# Reading an antibody interface with excisionase

The starting design is an antibody Fv set against an excisionase from Enterobacterales.

Target: MDDILLTSDLTSRYKISRKTLWSWQSTETMPRGFAKPFPAPDFPGNPNRWKSESVKEWEGVKQPIN

Starting design: VH: EVKLEESGGGLVQPGGSMKLSCATSGFTSDAVLMDWVRQSPEKGLEWVAEIQDKIRGYATYYAESVKGRFTISRDDSKRRVYLQMNTLRAEDTGIYYCTGGTPDDGEYEYWGQGTLVTVSA VL: DVVMTQTPLSLPVSLGNQASISCRSSQSLVDKYGNNMLHWYLQKPGQSPKLLIYKASNRASGVPDRFSGSGSGTDFTLKISRVEAEDLGVYFCSQDLGDYLTFGSGTKLEIK

This is the structural model for those sequences.
Amino acid sequence: MDDILLTSDLTSRYKISRKTLWSWQSTETMPRGFAKPFPAPDFPGNPNRWKSESVKEWEGVKQPIN
Amino acid sequence: EVKLEESGGGLVQPGGSMKLSCATSGFTSDAVLMDWVRQSPEKGLEWVAEIQDKIRGYATYYAESVKGRFTISRDDSKRRVYLQMNTLRAEDTGIYYCTGGTPDDGEYEYWGQGTLVTVSA
Amino acid sequence: DVVMTQTPLSLPVSLGNQASISCRSSQSLVDKYGNNMLHWYLQKPGQSPKLLIYKASNRASGVPDRFSGSGSGTDFTLKISRVEAEDLGVYFCSQDLGDYLTFGSGTKLEIK
């Protein structure tokens, strides 16, 4: 239960719009300096669901925040 | 040139169903978000639903007022976005616009002309 | 939900004069990058809305420089320096920080 993140959890976590999160999810649209795109949902669907560990693994890769 | 064209609106009784269609053209790729926004005199502009592209898993999002009653879908081969509306209520009356694009420079740069949905006994 | 409050609801103005429209949000619209996720649209009579200003102050393509947006956080302003007849219509602010888009109630710009 606490291991699953929804889109709303991610937009709240990062203080971004849903459309910004959309841009993070592809090499072609992600910000310059991201080492890799935001991970695909661990459980695609309506809603999409991510394991917290997948998100934390991505966060552990050095990203330009500013 | 990007063009969006809605169709499928009309008169329907409360509790009825209706399917709206949005023909899209001019986008350089299928990597676009598409939304429905409706407008009524009482509520003004109101976001209804969004569907994202294939790379983002065709993720869908709905306003609370329409969850469980409306379904957004898309068919990239036909370049169409759809809104299936079930269990319609009087408060669903309004002009329905499809809108979308990529959020590179701004939100919802492209809008269709709108299609009128009237829910009345 | 984020509530967007526009003032005034109706704005009569003489051609050539300045118009100023206010939009206030119930929460800060600043994202983690410092962007103000506030947008302005114009809906001319009989037409669909069209984007004027995105992220508080950036003019959309083809929008004349007599339109300008300003403000940050929760308080935002759209100014039209010299109103022309083609500027008539209803102006909406919107926000999309977080889960979904919400709109202000609109400001009708009309010639007095």
């Amino acid at each position: 239960m606490d291991d699953i993140l929804l889109t709303s959890d991610l937009t709240s976590r990062y203080k971004i719009s849903r459309k910004t999160l959309w841009s993070w999810q592809s090499t072609e649209t992600m910000p310059r300096g991201f080492a890799k795109p935001f991970p695909a949902p661990d459980f695609p669907g309506n809603p999409n669901r991510w394991k917290s560990e997948s998100v934390k693994e991505w966060e552990g890769v050095k990203q330009p925040i500013n | 040139e990007v063009k969006l064209e809605e169709s499928g609106g009309g008169l329907v009784q409360p509790g009825g169903s209706m399917k709206l269609s949005c023909a899209t053209s001019g986008f350089t790729s299928d990597a676009v978000l598409m939304d429905w926004v409706r407008q009524s005199p009482e509520k003004g502009l109101e976001w209804v639903a969004e569907i994202q592209d294939k790379i983002r898993g065709y993720a869908t999002y709905y306003a609370e007022s329409v969850k469980g009653r409306f379904t957004i879908s898309r068919d990239d081969s036909k370049r169409r976005v759809y809104l299936q509306m079930n269990t319609l209520r009087a408060e669903d009356t309004g002009i329905y616009y499809c809108t979308g694009g990529t959020p590179d420079d701004g939100e919802y740069e492209y809008w269709g002309q709108g299609t009128l949905v009237t829910v009345s006994a | 939900d984020v509530v967007m409050t526009q003032t005034p609801l109706s704005l009569p103005v003489s051609l050539g004069n300045q118009a100023s429209i206010s939009c206030r949000s119930s929460q800060s619209l600043v994202d983690k990058y410092g962007n103000n996720m506030l947008h302005w649209y114009l809906q001319k009579p009989g037409q669909s809305p069209k984007l004027l200003i995105y992220k508080a102050s950036n003019r959309a393509s083809g929008v004349p420089d007599r339109f300008s947006g300003s403000g940050s956080g929760t308080d935002f302003t759209l100014k039209i320096s010299r109103v022309e007849a083609e500027d008539l219509g209803v102006y909406f602010c919107s926000q999309d920080l977080g889960d979904y888009l919400t709109f202000g109630s609109g400001t009708k710009l009309e010639i007095k």

H: and L: mark the antibody's heavy and light chains, and unprefixed residues are the target's. Numbering is sequential along each chain rather than following an antibody scheme.

The heavy-chain loops gather around helical Trp22, while H:Glu50 pairs with nearby Arg18. The light chain follows the stretch from Tyr14 to Arg18 and reaches Trp24.

All structures and outcomes are computed, with effects judged by comparing predicted interfaces, not by measurement. Each design modifies the parent, the best design so far, and its changes carry forward only if it improves on that parent.

## Design 1

Q: In CDR-L3, L:Asp96 grazes Ser17 and Lys19, while L:Asp99 contacts Ser8 and hydrogen-bonds to Thr11 and Arg18. What does L:D96I + L:D99Q do?

A: The design is predicted to bind more weakly, with no reliable pose. Removing acids near basic residues may cost attraction, but neither change is tested alone.

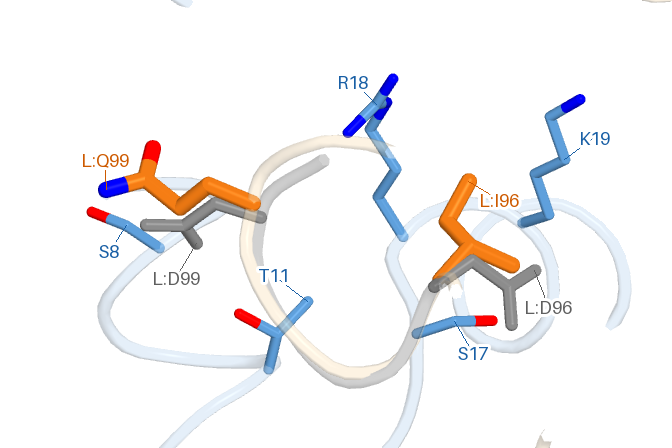
L:D96I + L:D99Q near Ser8, Thr11, Arg18 and Lys19, with old side chains gray, new ones orange and target residues blue. Each close-up shows one of several predicted models, with close polar atoms joined by dashes; the text goes by what most predictions agree on, which may be fewer bonds.

## Design 2

Q: H:Arg56 in CDR-H2 lies against Trp22 and Gln25, hydrogen-bonding to Thr29 and the Trp22 backbone. How does H:R56A fare?

A: Predicted binding is far weaker, and the pose is uncertain. Alanine probably lacks the reach and hydrogen-bond donors this site uses.

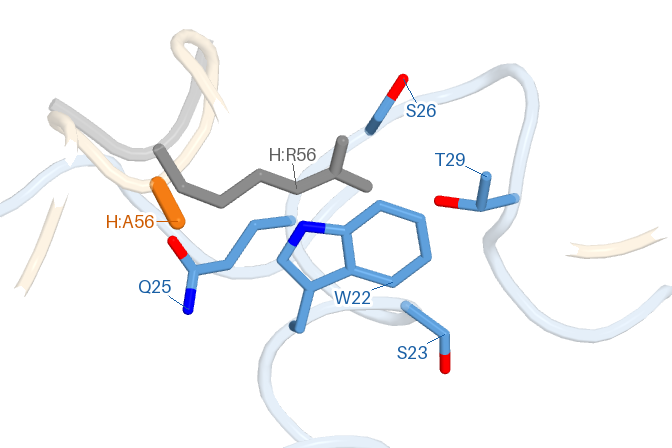
H:R56A overlaid on the parent's pose, with Trp22, Gln25 and Thr29.

## Design 3

Q: Next door, H:Gly57 has no consistent target contact. What follows from H:G57N?

A: It is predicted to bind more tightly and becomes the parent. H:Asn57 only brushes Pro41, Pro44 and Asn48. Elsewhere, L:Lys32 gains Ile65, while L:Tyr33 loses its packing on Trp24 and L:Gly98 its bond to Ile16. The benefit may be an indirect shift in fit.

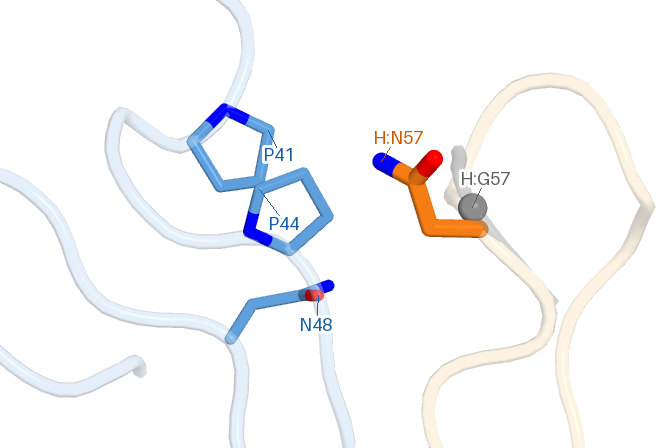
H:G57N beside Pro41, Pro44 and Asn48.

## Design 4

Q: H:Glu50 in CDR-H2 forms a salt bridge with Arg18. What about H:E50D?

A: This design is predicted to bind far more weakly and finds no dependable pose. Aspartate keeps the charge but is one carbon shorter, so reach probably matters.

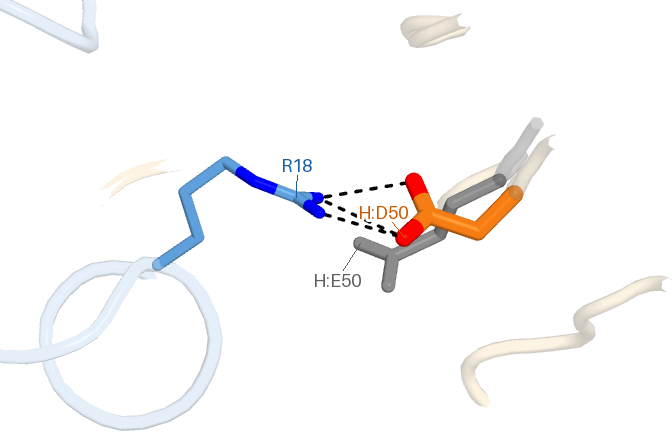
H:E50D with Arg18.

## Design 5

Q: H:Pro103 in CDR-H3 rests on Lys19 and Trp22. What happens with H:P103L?

A: Weaker binding is predicted. Leucine keeps Trp22 but trades Lys19 for Thr29, possibly leaving the lysine less well covered.

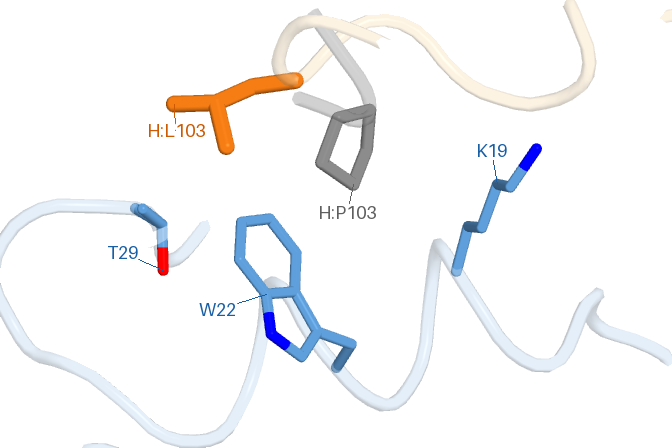
H:P103L among Lys19, Trp22 and Thr29.

## Design 6

Q: H:Gly101 makes no lasting contact, H:Pro103 meets Lys19 and Trp22, L:Lys32 touches Lys15, Ile16, Ile65 and Asn66, and L:Asp99 meets Ser8 and Arg18. How does H:G101F + H:P103N + L:K32S + L:D99W compare?

A: The combination is predicted to bind more tightly and is the new parent. H:Phe101 takes over Lys19 and Trp22, while H:Asn103 makes only light contact. L:Ser32 hydrogen-bonds to the backbone of Tyr14 and Lys15, L:Trp99 lies against Thr7, Ser8 and Arg18, and L:Gly98 regains Ile16. Aromatic rings plausibly suit the long stems of lysine and arginine, though the credit cannot be divided.

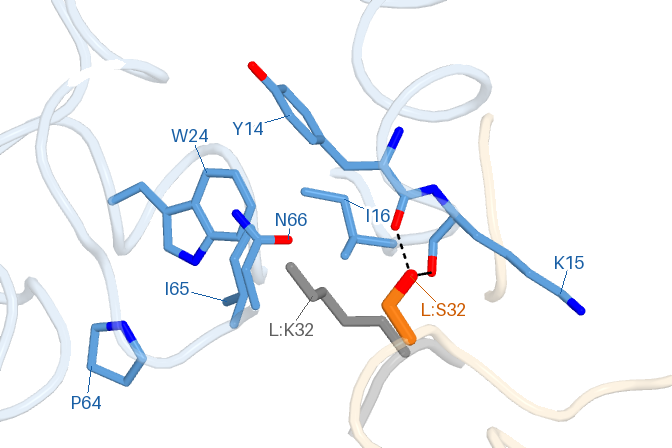
L:K32S near Tyr14, Lys15, Ile16 and Ile65.

## Design 7

Q: H:Asp104 in CDR-H3 has no stable partner on the target. What is the effect of H:D104L?

A: Predicted binding tightens, and this becomes the parent. Leucine settles against Glu28, and L:Asp96 gains a salt bridge with Lys19. Removing an acid near Glu28 may relieve repulsion.

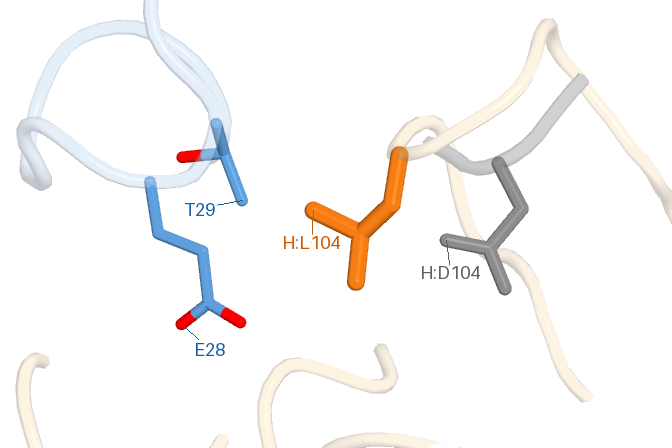
H:D104L beside Glu28 and Thr29.

## Design 8

Q: H:Leu104 now leans on Glu28. What does H:L104I do?

A: Predicted binding is about the same, so leucine stays. Isoleucine also touches Glu28, suggesting that either branching pattern fits.

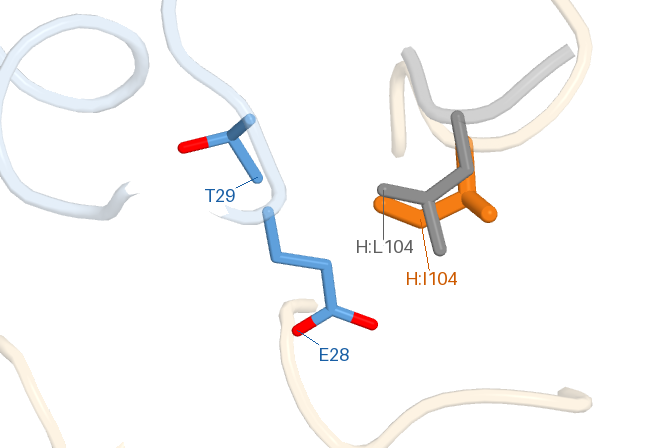
H:L104I beside Glu28 and Thr29.

## Design 9

Q: H:Ser29 hydrogen-bonds to Glu28, H:Ala31 skims Trp22, Glu28 and Thr29, H:Leu104 touches Glu28, and L:Gly98 bonds backbone to backbone with Ile16 and Arg18. What comes of H:S29A + H:A31P + H:L104Y + L:G98P?

A: The result is predicted to bind far more weakly, without a trustworthy pose. Proline lacks a backbone NH and restricts loop shape, so either new proline could be responsible, as could the other changes.

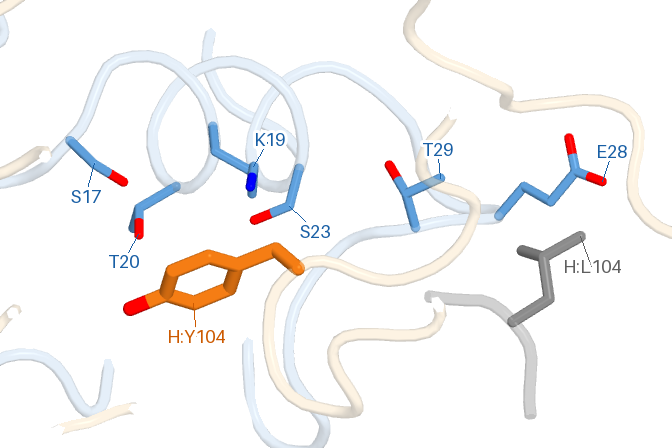
H:L104Y overlaid on the parent's pose, with Ser23, Glu28 and Thr29.

## Design 10

Q: L:Val30 in CDR-L1 scarcely reaches Lys15. How does L:V30L fare?

A: Predicted binding is essentially unchanged, and valine stays. Leucine is just as marginal a contact, which likely explains the indifference.

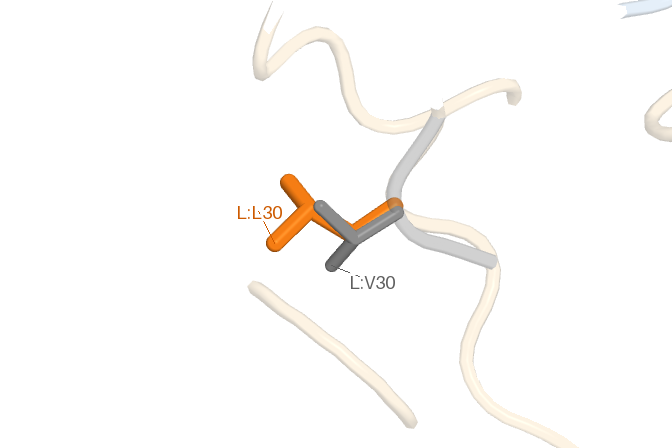
L:V30L, with no target residue close enough to draw.

## Design 11

Q: H:Asp53 in CDR-H2 hydrogen-bonds to Trp22. What happens with H:D53Y?

A: Much weaker binding is predicted, and no clear pose emerges. A compact carboxylate is a good acceptor for the tryptophan NH, whereas tyrosine may crowd the site.

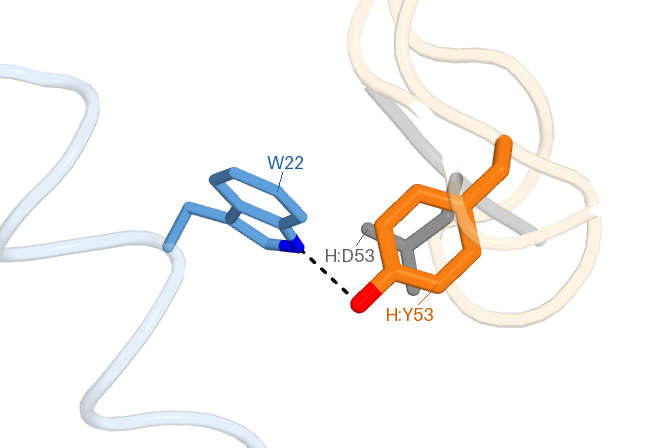
H:D53Y with Trp22.

## Design 12

Q: H:Ile55 touches Ser26, H:Leu104 touches Glu28, L:Ser32 bonds to the backbone of Tyr14 and Lys15, and L:Tyr100 grazes Arg18. What about H:I55T + H:L104M + L:S32E + L:Y100L?

A: It is predicted to bind more weakly. Most contacts persist and H:Met104 adds Thr29, but L:Glu32 loses the Tyr14 bond. Glutamate cannot donate as serine's hydroxyl does, which may contribute.

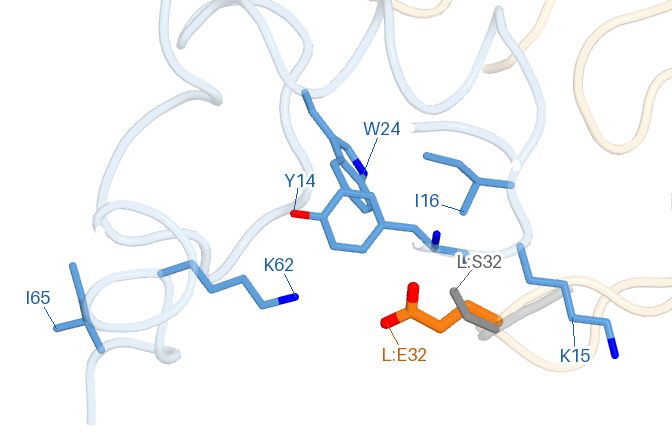
L:S32E near Tyr14, Lys15 and Ile16.

## Design 13

Q: H:Ser29 bonds to Glu28, H:Gln52 lies on Trp22, H:Arg56 spans Trp22, Gln25, Thr29 and Asn48, and L:Ser32 holds the Tyr14–Lys15 backbone. How does H:S29V + H:Q52R + H:R56H + L:S32H compare?

A: Predicted binding weakens sharply, leaving no convincing pose. Design 2 makes the loss of H:Arg56 a suspect, though not the only one.

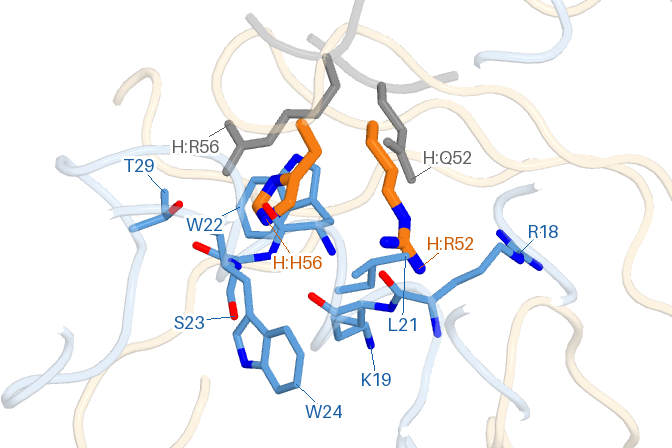
H:R56H + H:Q52R overlaid on the parent's pose, with Arg18, Trp22 and Thr29.

## Design 14

Q: H:Asn57 now hydrogen-bonds to Asn48, and H:Ala59 brushes Asn46 and Asn48. What follows from H:N57L + H:A59N?

A: The pair is predicted to bind more weakly. H:Leu57 lies on Pro41 and Pro44, H:Asn59 stays peripheral, and both H:Arg56 and position H:57 lose their bonds to Asn48. The added packing apparently fails to repay that loss.

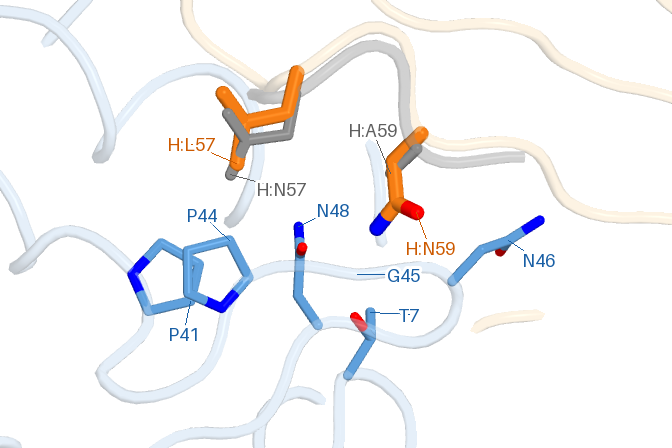
H:N57L + H:A59N near Pro41, Pro44, Asn46 and Asn48.

## Design 15

Q: H:Ala31 skims Trp22, Glu28 and Thr29, L:Asp31 grazes Lys15, L:Tyr33 meets Trp24 and Ile65, and L:Trp99 covers Thr7, Ser8 and Arg18. What does H:A31V + L:D31Q + L:Y33I + L:W99Q do?

A: Binding is predicted to be weaker. H:Val31 reaches Glu28, L:Gln31 bonds to Ser17 and Thr20, and H:Asp35 pairs with Lys19. However, L:Ile33 loses Trp24, L:Gln99 keeps only its backbone bond, and H:Trp47 leaves Arg18. Lost packing, including that of H:Asn103 and H:Leu104, may outweigh the gains.

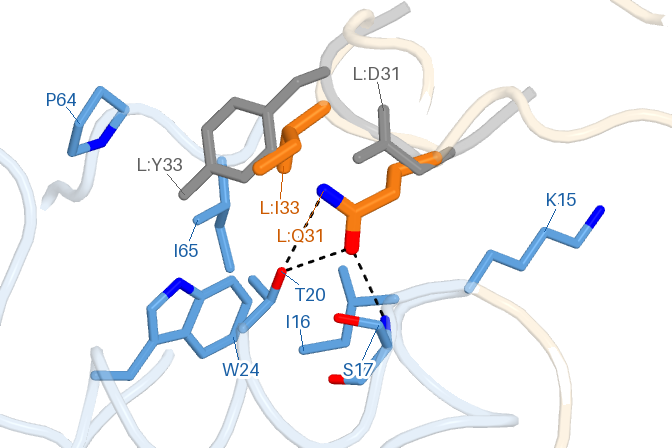
L:Y33I + L:D31Q near Ser17, Thr20, Trp24 and Ile65.

## Design 16

Q: L:Gly98 in CDR-L3 bonds backbone to backbone with Ile16 and Arg18. What is the effect of L:G98S?

A: Predicted binding holds about level, and glycine stays. Serine makes no consistent contact, and H:Asn103 and H:Leu104 lose packing too. The contacts do not explain this tolerance.

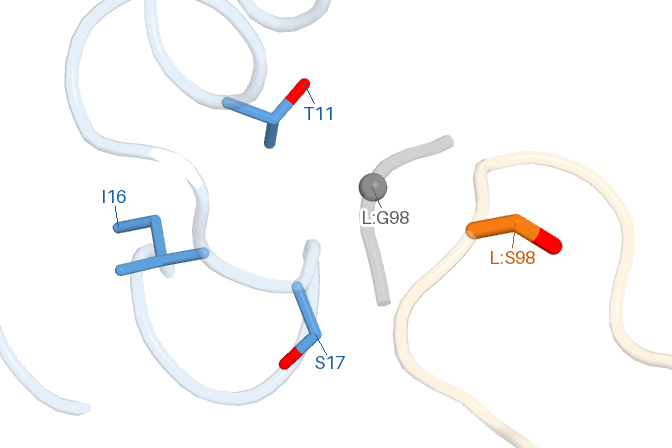
L:G98S near Thr11, Ile16 and Ser17.

## Design 17

Q: L:Tyr33 in CDR-L1 hydrogen-bonds to Trp24 and rests on it and Ile65, while L:Leu101 just reaches Arg18. How does L:Y33L + L:L101P fare?

A: It is predicted to bind more tightly, and both changes are kept. L:Leu33 nestles against Trp24, Pro31 and Phe34, while L:Pro101 has no steady contact. H:Asp35 and H:Glu50 gain salt bridges to Lys19 and H:Arg56 gains Pro41, although H:Trp47, H:Gln52 and H:Ile55 lose packing. Leucine plausibly suits this nonpolar patch, but proline could also help by reshaping CDR-L3.

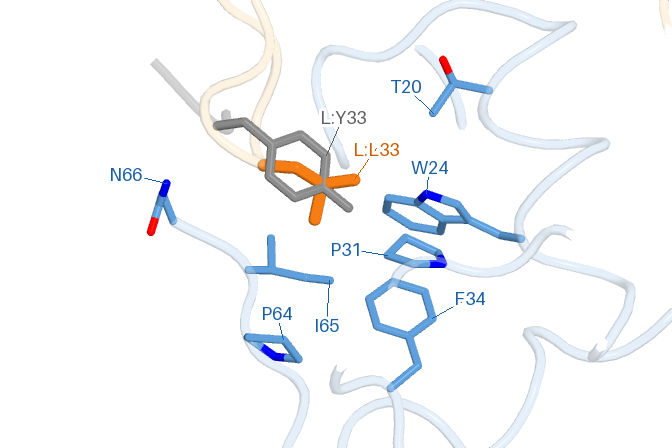
L:Y33L near Trp24, Pro31 and Phe34.

## What the predictions favor

Design 17 is the best overall, with a confidently modelled interface, and is predicted to bind far more tightly than the start. It carries H:G57N + H:G101F + H:P103N + H:D104L + L:K32S + L:Y33L + L:D99W + L:L101P.

Final design: VH: EVKLEESGGGLVQPGGSMKLSCATSGFTSDAVLMDWVRQSPEKGLEWVAEIQDKIRNYATYYAESVKGRFTISRDDSKRRVYLQMNTLRAEDTGIYYCTGFTNLDGEYEYWGQGTLVTVSA VL: DVVMTQTPLSLPVSLGNQASISCRSSQSLVDSLGNNMLHWYLQKPGQSPKLLIYKASNRASGVPDRFSGSGSGTDFTLKISRVEAEDLGVYFCSQDLGWYPTFGSGTKLEIK

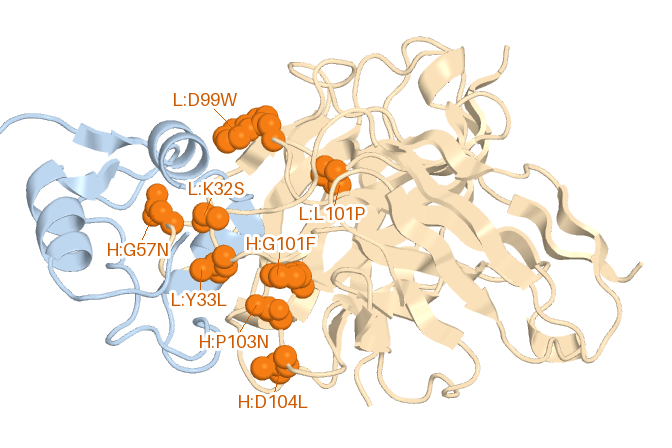
The final complex, with the target pale blue, the binder pale orange and side chains that differ from the start as orange spheres.

At Arg18 and Lys19, the predictions favor acids with enough reach, H:Glu50 supported by H:Asp35, alongside aromatic cover from L:Trp99 and H:Phe101. Trp22 is served by a compact acceptor at H:53 and packing from H:Leu33 and H:Phe101. Toward the Pro41–Asn48 loop, they favor H:Arg56 and H:Asn57, with H:Thr60 bonding to Asn46.

Near Glu28, leucine or isoleucine at H:104 is preferred to aspartate. On the light chain, a small hydroxyl at L:32 meets the Tyr14 backbone, and leucine at L:33 fits against Trp24, Pro31 and Phe34. These two choices, like the new aromatics, are supported only in combination.

The predictions argue against shortening H:Glu50, trimming H:Arg56 to alanine, placing tyrosine at H:53, or swapping H:Pro103 for leucine on its own.